How does a helix get a grip on a surface made largely of loops? Our site, on a PLAT domain-containing protein from Streptomyces, mixes exposed backbone, acidic side chains and scattered nonpolar groups. A binder must replace the water around the polar atoms with partners of its own while covering the greasy ones. All the structures and binding changes I describe are computational predictions, not observations.

Here is the target: MSTDRTINVRFFNEWGADLQNVVLKFSTSKSGVESDSYKLDLLKDGDSAGPFLRHYQTGMGSENFDYWYVEFVSTGQPSGKYWTKNNFSCVLDSDVDNTREAHFWVGGTQKEAYTGFPEAGGGWEDGYDGTPKKDPKSDYTCYVSLDGPA

And here is our starting minibinder, 65 residues long: MAKRKLTAEEEAAIHNHKRNIRMLERQLNQMMREDEGSENIEKAAKIKKALVELREELKRLKAAR

Predicted starting complex, target first:
């Protein structure tokens, strides 16, 4: 049977400039049938916000993909609105989710969004160590290039 | 025959699919060791379907090179 689950998400601004009008959306399916949405008027460079509760499901009747979305207006150059591409998916697992914050951030020299799941210790060797990085394309993170600026 | 360079979007998709395949394979292996109840059978079937979809998408992306 499907089991309703939640995980705390912390969003980090590693962009190099302040972000305005940040919108976060989390979905358990492409269609967004079950969506969590949060807004921030301002997130200063180097700051984080959270925890944001996101819902997902495991077991019978569940979707197997977990979708992540952010949009914002960059105050730095190139200025304008950026957003994640549709269908950005990074699978959640109940073994890691109920006691840890997931990390979601934007930044890096290539202007990307990232998800990372800090290790509980001993499980995911060579995984994400819990420190958002500008370019953290480890085997255990997901990432996507952003659309924009517009 | 020169192969074209993958776009940043294609590279990200390949990376994410490989990561998600690894995660789903780990979940499937753990389920097969611990429990064979009807809930695990249905969950395993959904994971197997998701793996087929991801592997097909990965094959498509690699063939586009």
């Amino acid at each position: 049977m499907s089991t309703d689950r939640t995980i705390n998400v912390r969003f980090f601004n590693e962009w190099g400039a302040d972000l305005q009008n940040v919108v976060l959306k989390f979905s358990t399916s492409k269609s967004g049938v079950e969506s969590d949405s949060y807004k921030l008027d301002l997130l200063k460079d180097g700051d984080s916000a959270g925890p944001f509760l996101r819902h997902y499901q495991t077991g019978m009747g569940s979707e197997n993909f977990d979708y992540w979305y952010v949009e914002f207006v960059s105050t730095g150059q190139p200025s304008g609105k950026y957003w994640t591409k549709n269908n950005f998916s990074c699978v959640l697992d109940s073994d890691v989710d109920n006691t840890r914050e997931a990390h979601f951030w934007v930044g890096g020299t290539q202007k990307e969004a990232y998800t990372g799941f800090p290790e509980a210790g001993g499980g995911w060797e060579d995984g994400y160590d819990g420190t958002p990085k500008k370019d953290p394309k480890s085997d255990y993170t997901c990432y996507v290039s952003l659309d924009g600026p517009a | 025959m020169a192969k074209r360079k993958l776009t940043a979007e294609e590279e990200a998709a390949i990376h994410n699919h490989k990561r998600n395949i690894r995660m789903l394979e780990r979940q499937l292996n753990q389920m097969m060791r611990e429990d064979e109840g009807s809930e695990n059978i249905e969950k395993a079937a959904k994971i197997k379907k998701a793996l087929v979809e991801l592997r097909e998408e990965l094959k498509r992306l690699k063939a586009a090179r």

Its first helix lies along the target's 89–93 and 137–143 stretches, and its second faces the target's 59–65 loop. A script picks the mutations, and we compare each mutant with the parent, meaning the best design so far.

The N16I/L24E/E42M mutant is predicted to bind less avidly than the parent. The binder's Asn16 hydrogen-bonds to the backbone of target Tyr143, which isoleucine's side chain cannot do. Position 24 also lets go of target Val91, position 42 leaves target Met60, and the binder docks differently. Any of these losses could contribute.

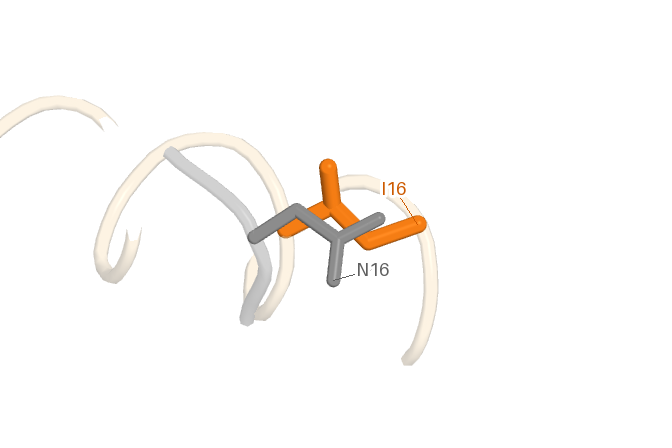
N16I, with the old binder laid onto the new pose and no target residue near enough to draw; close-ups show old side chains in gray, new ones in orange and target residues in blue. Dashes in these pictures mark polar contacts in a single prediction; some don't hold up in repeat predictions, and the text doesn't count them.

Predicted affinity for E39S/I47T stays about the same. Position 39 makes no lasting contact either way, and threonine at 47 grazes target Asn64 just as isoleucine does. Both seem peripheral, and we keep the parent.

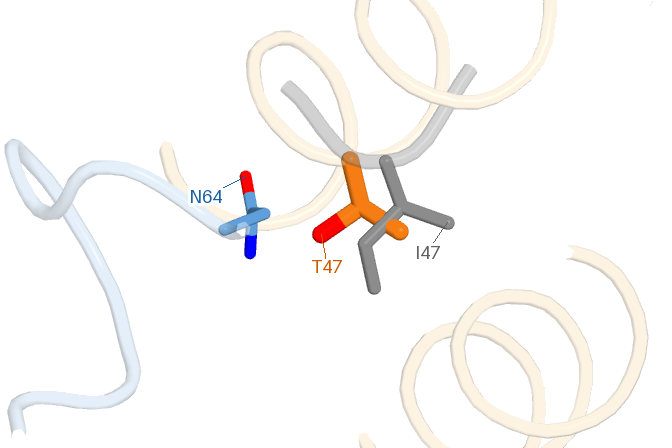
I47T beside target Asn64.

Compared with the parent, L24Y/L54H shows a predicted loss of affinity. The binder's Leu24 rests against target Val91, and its Leu54 against target Phe65. Larger or more polar rings may suit these greasy spots poorly, but the mutant cannot be placed reliably, so that is an inference.

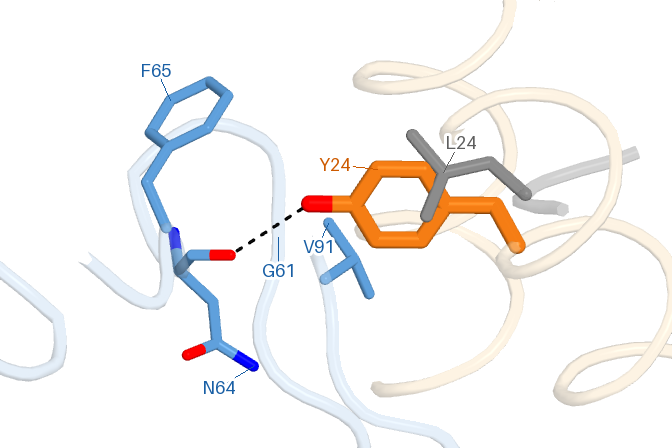
L24Y with target Gly61, Asn64, Phe65 and Val91.

Try H15R/M23F, and modelled binding drops sharply. The binder's His15 hydrogen-bonds to the backbone of target Ser138 and Thr141, while its Met23 lies against target Val91, Asp93 and Trp124. No dependable complex emerges. Arginine may overshoot histidine's partners, or a rigid phenyl ring may not fit where methionine bends.

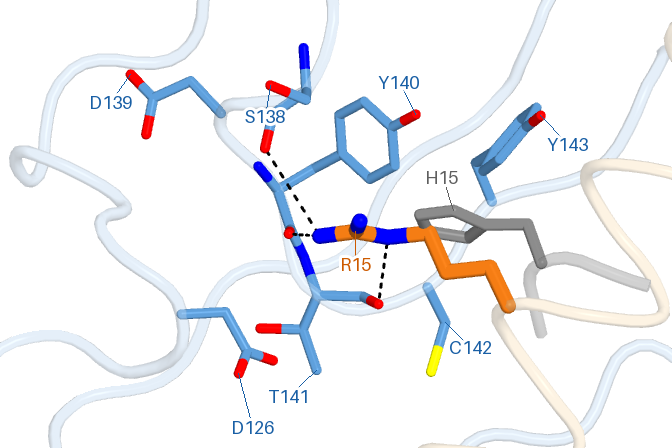
H15R near target Ser138, Thr141 and Tyr143.

R19D/L54G renders the binder far less sticky in the prediction, and its placement becomes uncertain. The binder's Arg19 stretches across target Cys90, Phe117, Tyr140 and Cys142 and bonds to the backbone of Val91. Aspartate has neither that reach nor the donor groups. Glycine, meanwhile, removes the side chain covering target Phe65 and tends to loosen helices.

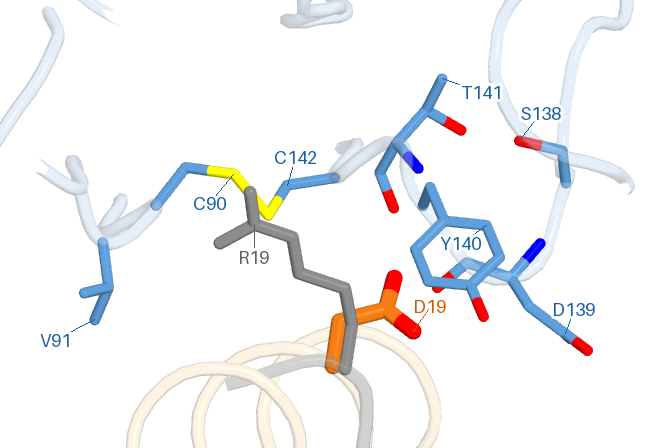
R19D, laid onto the parent's pose, near target Cys90, Val91, Tyr140 and Cys142.

E11K/N16F/K46R is predicted to bind much less avidly than the parent. The binder's Glu11 only brushes target Tyr143, but Asn16 and Lys46 both hydrogen-bond to target backbone, at Tyr143 and Ser62 respectively. Phenylalanine cannot supply that bond, which makes it a suspect, though without a trustworthy structure we cannot apportion blame.

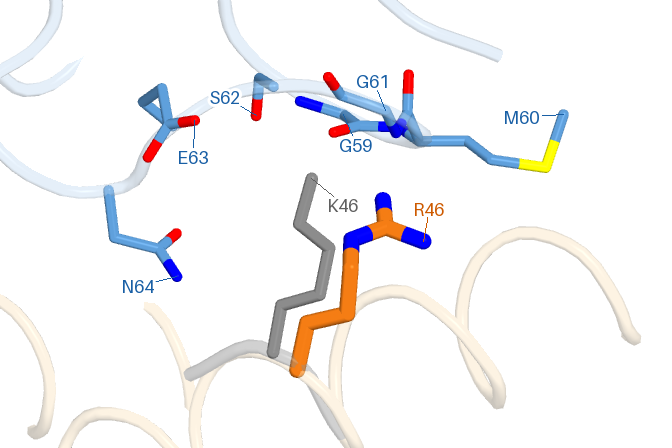
K46R, laid onto the parent's pose, beside target residues Gly59 to Asn64.

Predicted affinity for E11T/R22Q/L24A is essentially unchanged, so the parent stays. Threonine still skims target Tyr143, glutamine gives up the salt bridge to target Asp139, and alanine no longer reaches target Val91. The binder shifts, and its Arg19 finds a salt bridge with target Glu125, perhaps in compensation. Evidently those lost contacts can be spared here.

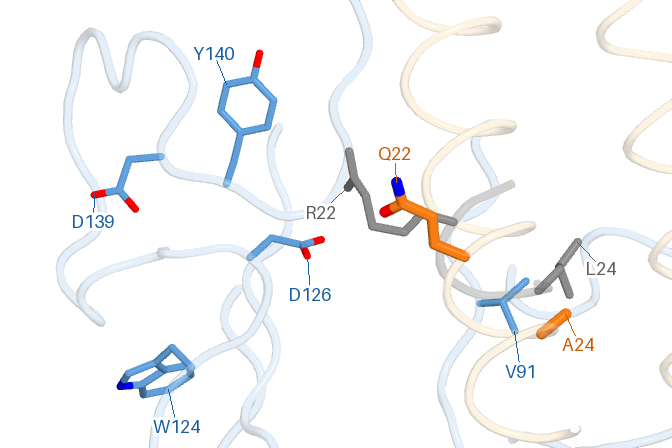
R22Q and L24A with target Val91, Asp139 and Tyr140.

Relative to the parent, Q30R/K49R shows a predicted gain in affinity. The binder's Gln30 hardly reaches target Asp95, whereas arginine, longer and positive, forms a salt bridge with target Asp93. Position 49 stays off the interface, and the binder's Glu53 now meets target Phe65. The charge pair is the natural explanation, although the mutations are not tested apart. Both go into our new parent.

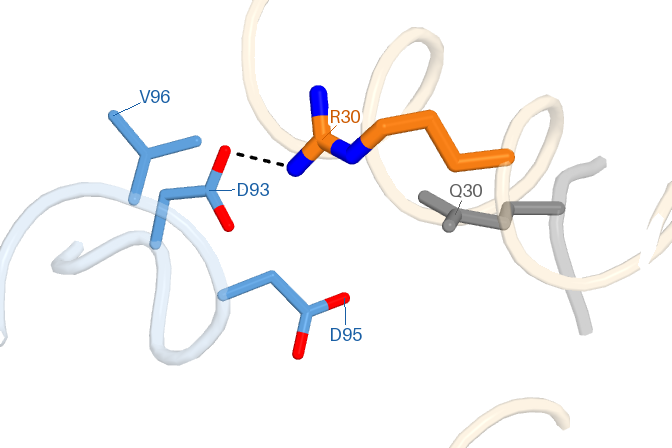
Q30R with target Asp93, Asp95 and Val96.

With H15M/E39T, modelled binding falls steeply, and no reliable docking remains. The binder's Glu39 is marginal, just grazing target Thr3, while His15 bonds to the backbone of target Thr141 and leans on Tyr143. Since methionine and arginine at 15 both accompany large losses, I suspect that the compact, hydrogen-bonding ring matters.

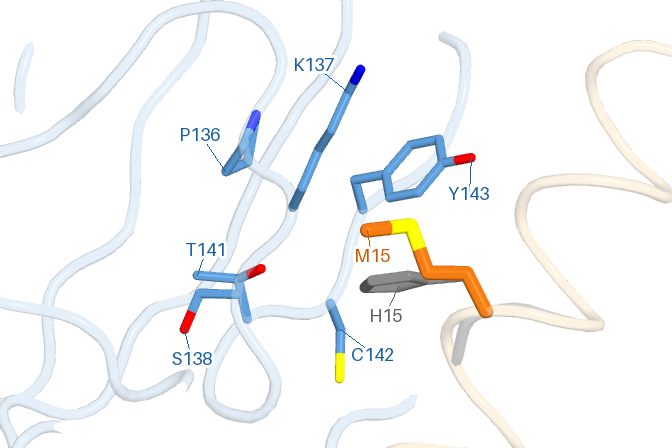
H15M, laid onto the parent's pose, near target Ser138, Thr141 and Tyr143.

K46Q/A50M makes the binder stickier, by prediction. In this parent, Lys46 bonds to target Ser62 and the backbone of Glu63; glutamine instead settles against target Thr58 and Gly59, bonding to the latter's backbone. Methionine at 50 keeps alanine's contacts with target Asn64 and Phe65 and extends to Val91. A well-placed amide and more buried nonpolar surface could each help, and we carry both forward.

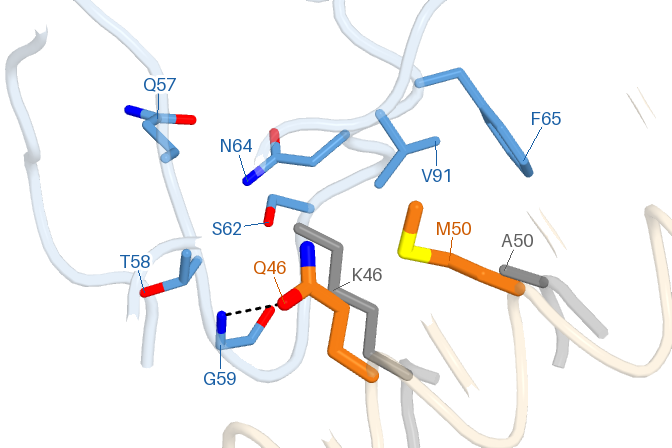
K46Q and A50M with target Thr58, Gly59, Asn64, Phe65 and Val91.

N16R/E42K/E53L is expected to bind far less avidly than the parent. Arginine at 16 preserves the bond to target Tyr143 and adds contact with Phe88, but the binder shifts. Lysine at 42 loses target Met1 and Met60, leucine at 53 scarcely meets target Phe65, and the binder's Leu24 leaves target Val91. Keeping a hydrogen bond is apparently not enough when the surrounding fit changes.

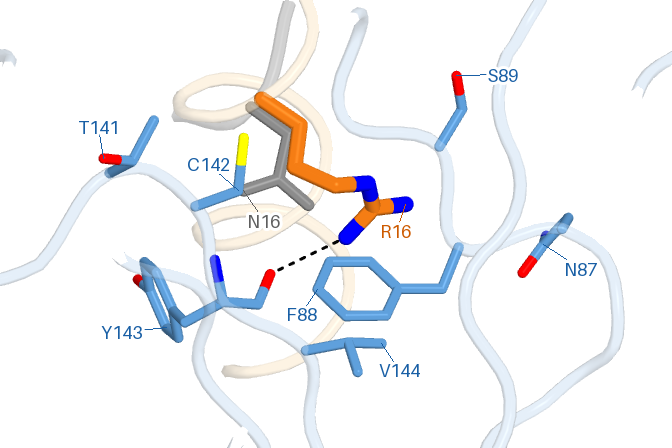
N16R near target Phe88, Cys142 and Tyr143.

Predicted affinity for Q27Y/Q46H goes down. Tyrosine at 27 trades glutamine's bond to the backbone of target Leu92 for one to Ser94. Histidine at 46 still bonds to target Gly59 but lies against Met60 in place of Thr58. These look like fair exchanges, so the contacts offer no clear explanation.

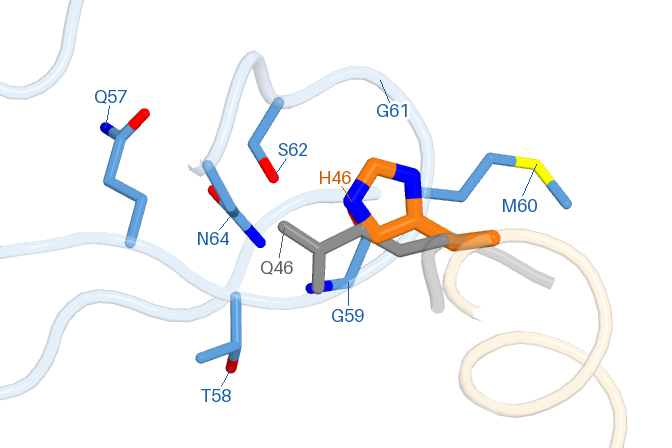
Q46H with target Thr58, Gly59 and Met60.

Against the parent, N20M/R26M shows a large predicted loss of affinity, with no credible binding geometry. The binder's Arg26 makes only glancing contacts in this parent, but Asn20 bonds to the backbone of target Ser89 and Val91. An amide both donates and accepts hydrogen bonds; methionine would probably leave that backbone covered yet unsatisfied.

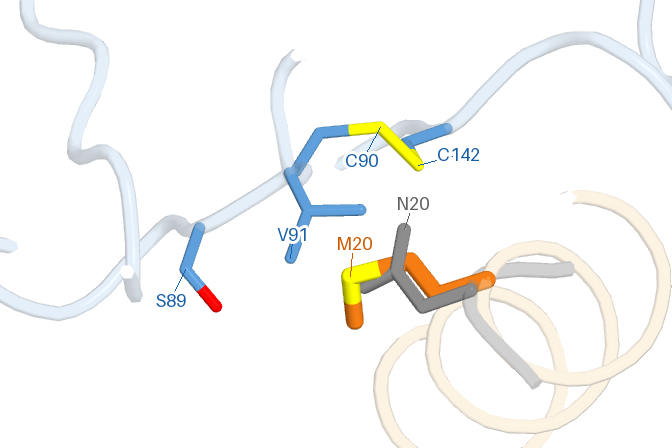
N20M near target Ser89, Cys90, Val91 and Cys142.

Try A12S/K43E/E53I, and modelled binding rises. Serine at 12 stays against target Tyr143. Isoleucine replaces glutamate against target Phe65, plausibly a better partner for an aromatic ring, though leucine there came with a loss in a different combination. Glutamate at 43 rests on target Gly59, giving up lysine's hydrogen bond to Ser94 and salt bridge to Asp95. With polar contacts disappearing, the gain is hard to explain. This triple mutant becomes the parent.

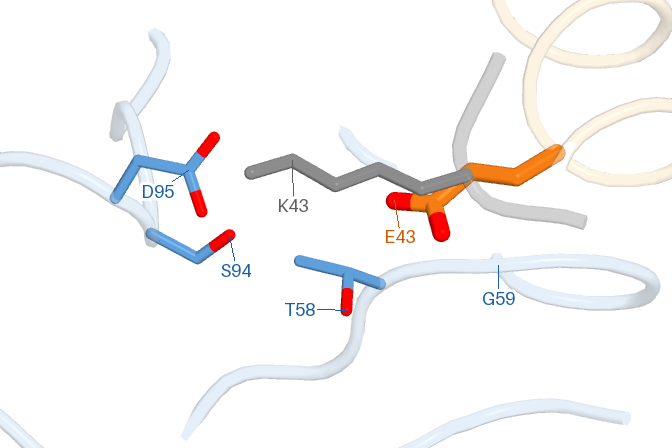
K43E with target Thr58, Gly59, Ser94 and Asp95.

R26H/Q46D leaves the binder less sticky, according to the model. The binder's Arg26 by now bonds to the backbone of target Gly123 and lies on Trp124; histidine exchanges these for a bond to Asp95. Aspartate at 46 bonds to the backbone of target Gly61 but brings its charge close to Glu63. Repulsion and the lost tryptophan contact are both plausible costs.

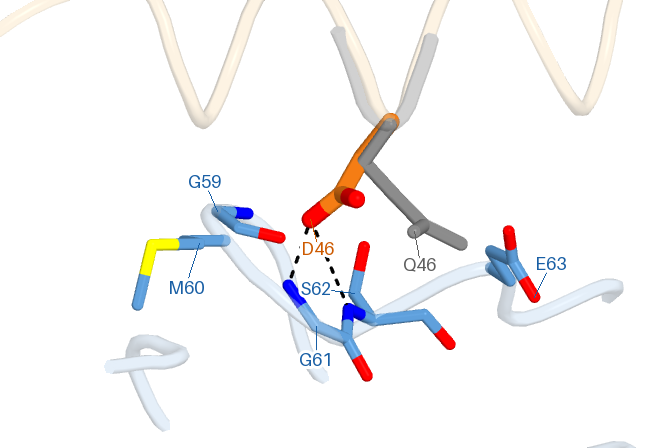
Q46D near target Met60, Gly61 and Glu63.

L24I/E43L is predicted to bind much less avidly than the parent. Isoleucine at 24 almost loses target Val91, and leucine at 43 moves from target Gly59 to Met60. Elsewhere, the binder's Glu42 leaves target Met60 and its Ile53 leaves target Phe65. Because alanine at 24 was tolerated earlier, the weakened Val91 contact hardly explains so large a loss; a disturbed second helix might.

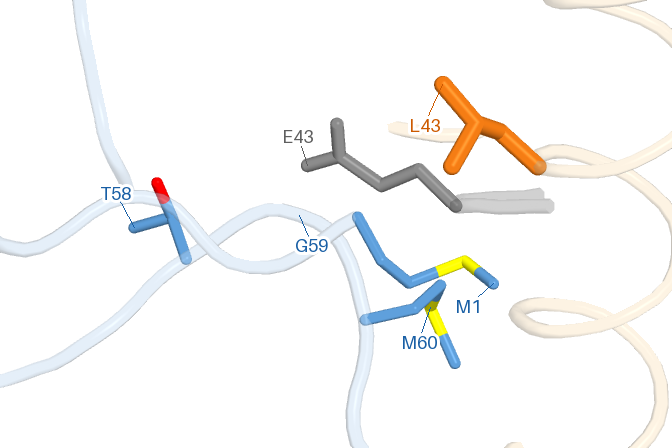
E43L with target Met1, Thr58, Gly59 and Met60.

Predicted affinity for M23V/G37T/E42A stays about level. Valine at 23 contacts target Asp93 in place of methionine's Trp124 and Tyr140, loop position 37 remains clear of the target, and alanine at 42 still meets target Met60. Smaller side chains seem acceptable at 23 and 42, but the parent stands.

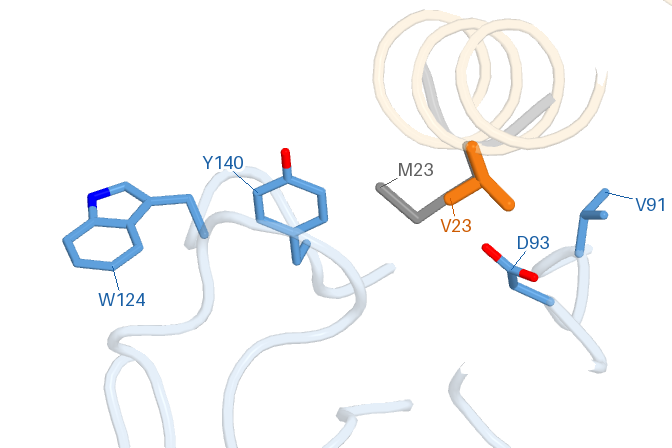
M23V with target Val91, Asp93, Trp124 and Tyr140.

Compared with the parent, E11W/Q27K shows no real change in predicted affinity. Even tryptophan at 11 only brushes target Tyr143. Lysine at 27 turns a faint contact into a hydrogen bond with target Ser94 and a salt bridge with Asp95, while the binder's Met23 loses target Trp124. A new charge pair need not pay, perhaps because it must displace water, and we keep neither mutation.

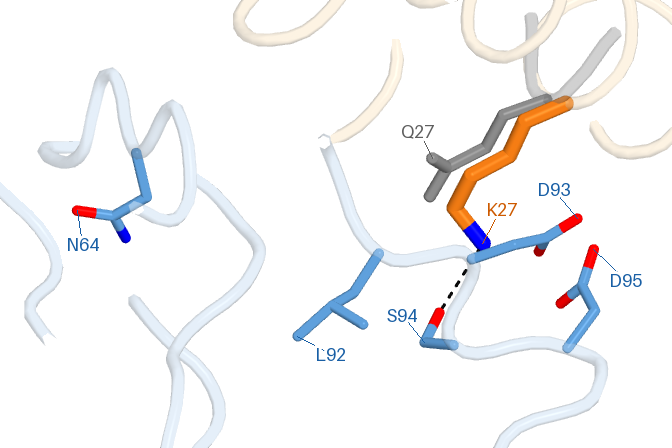
Q27K near target Asp93, Ser94 and Asp95.

With E9G/Q46I, modelled binding drops. Glycine at 9 removes the salt bridge to target Lys85 and may weaken the helix. Isoleucine at 46 touches target Gly59, Met60 and Glu63 but cannot make glutamine's bond to the backbone of Ser62. A new salt bridge from binder Arg49 to target Glu63 does not appear to compensate.

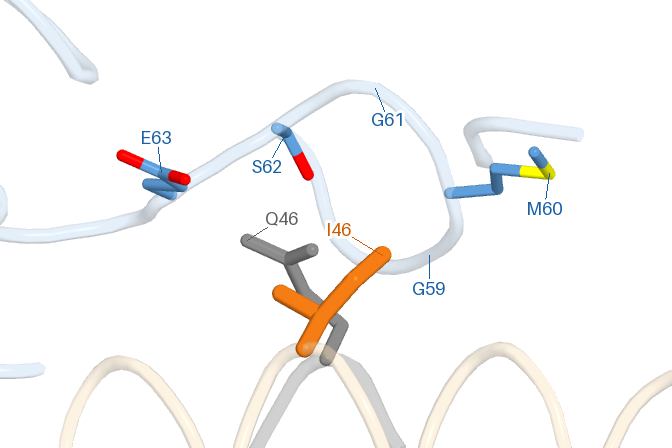
Q46I with target Gly59, Met60, Ser62 and Glu63.

The best design, then, carries A12S/Q30R/K43E/K46Q/K49R/A50M/E53I. It is predicted to bind far better than the starting design, and its interface is modelled with confidence.

Here is its sequence: MAKRKLTAEEESAIHNHKRNIRMLERQLNRMMREDEGSENIEEAAQIKRMLVILREELKRLKAAR

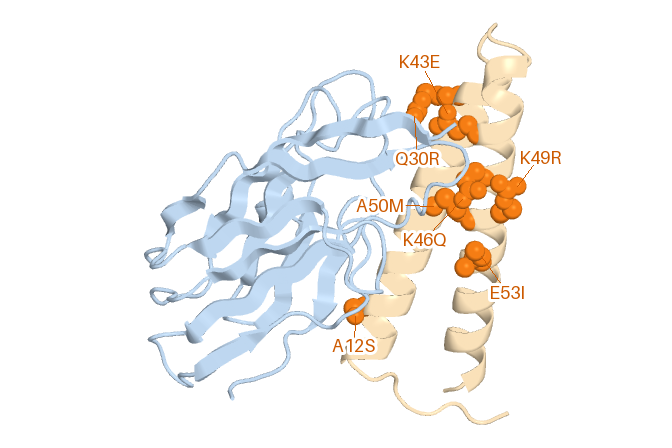
The final complex, with the target in pale blue, the binder in pale orange and side chains that differ from the start as orange spheres.

So what does this target want? Remembering that these mutations always came in groups, the predictions favor a first helix that satisfies exposed target backbone: histidine at 15 for Ser138 and Thr141, asparagine at 16 for Tyr143, arginine at 19 for Val91 and Tyr140, and asparagine at 20 for Ser89 and Val91. Every mutant that alters one of these loses predicted affinity. Further along, they favor arginine at 26 against target Trp124 and at 30 beside target Asp93 and Asp95.

On the second helix, they favor a neutral amide at 46 for the target's Gly59–Ser62 loop, with glutamate nearby at 43, and nonpolar side chains around target Phe65: methionine at 50, isoleucine at 53 and leucine at 54. Binder positions 11, 22, 37, 39 and 47 look more forgiving.

The predictions argue against greasy replacements for the backbone-binding residues, glycine at helical contacts, and an acid at 46 next to target Glu63. And they suggest judging each new salt bridge by what the rest of the interface gives up to make it.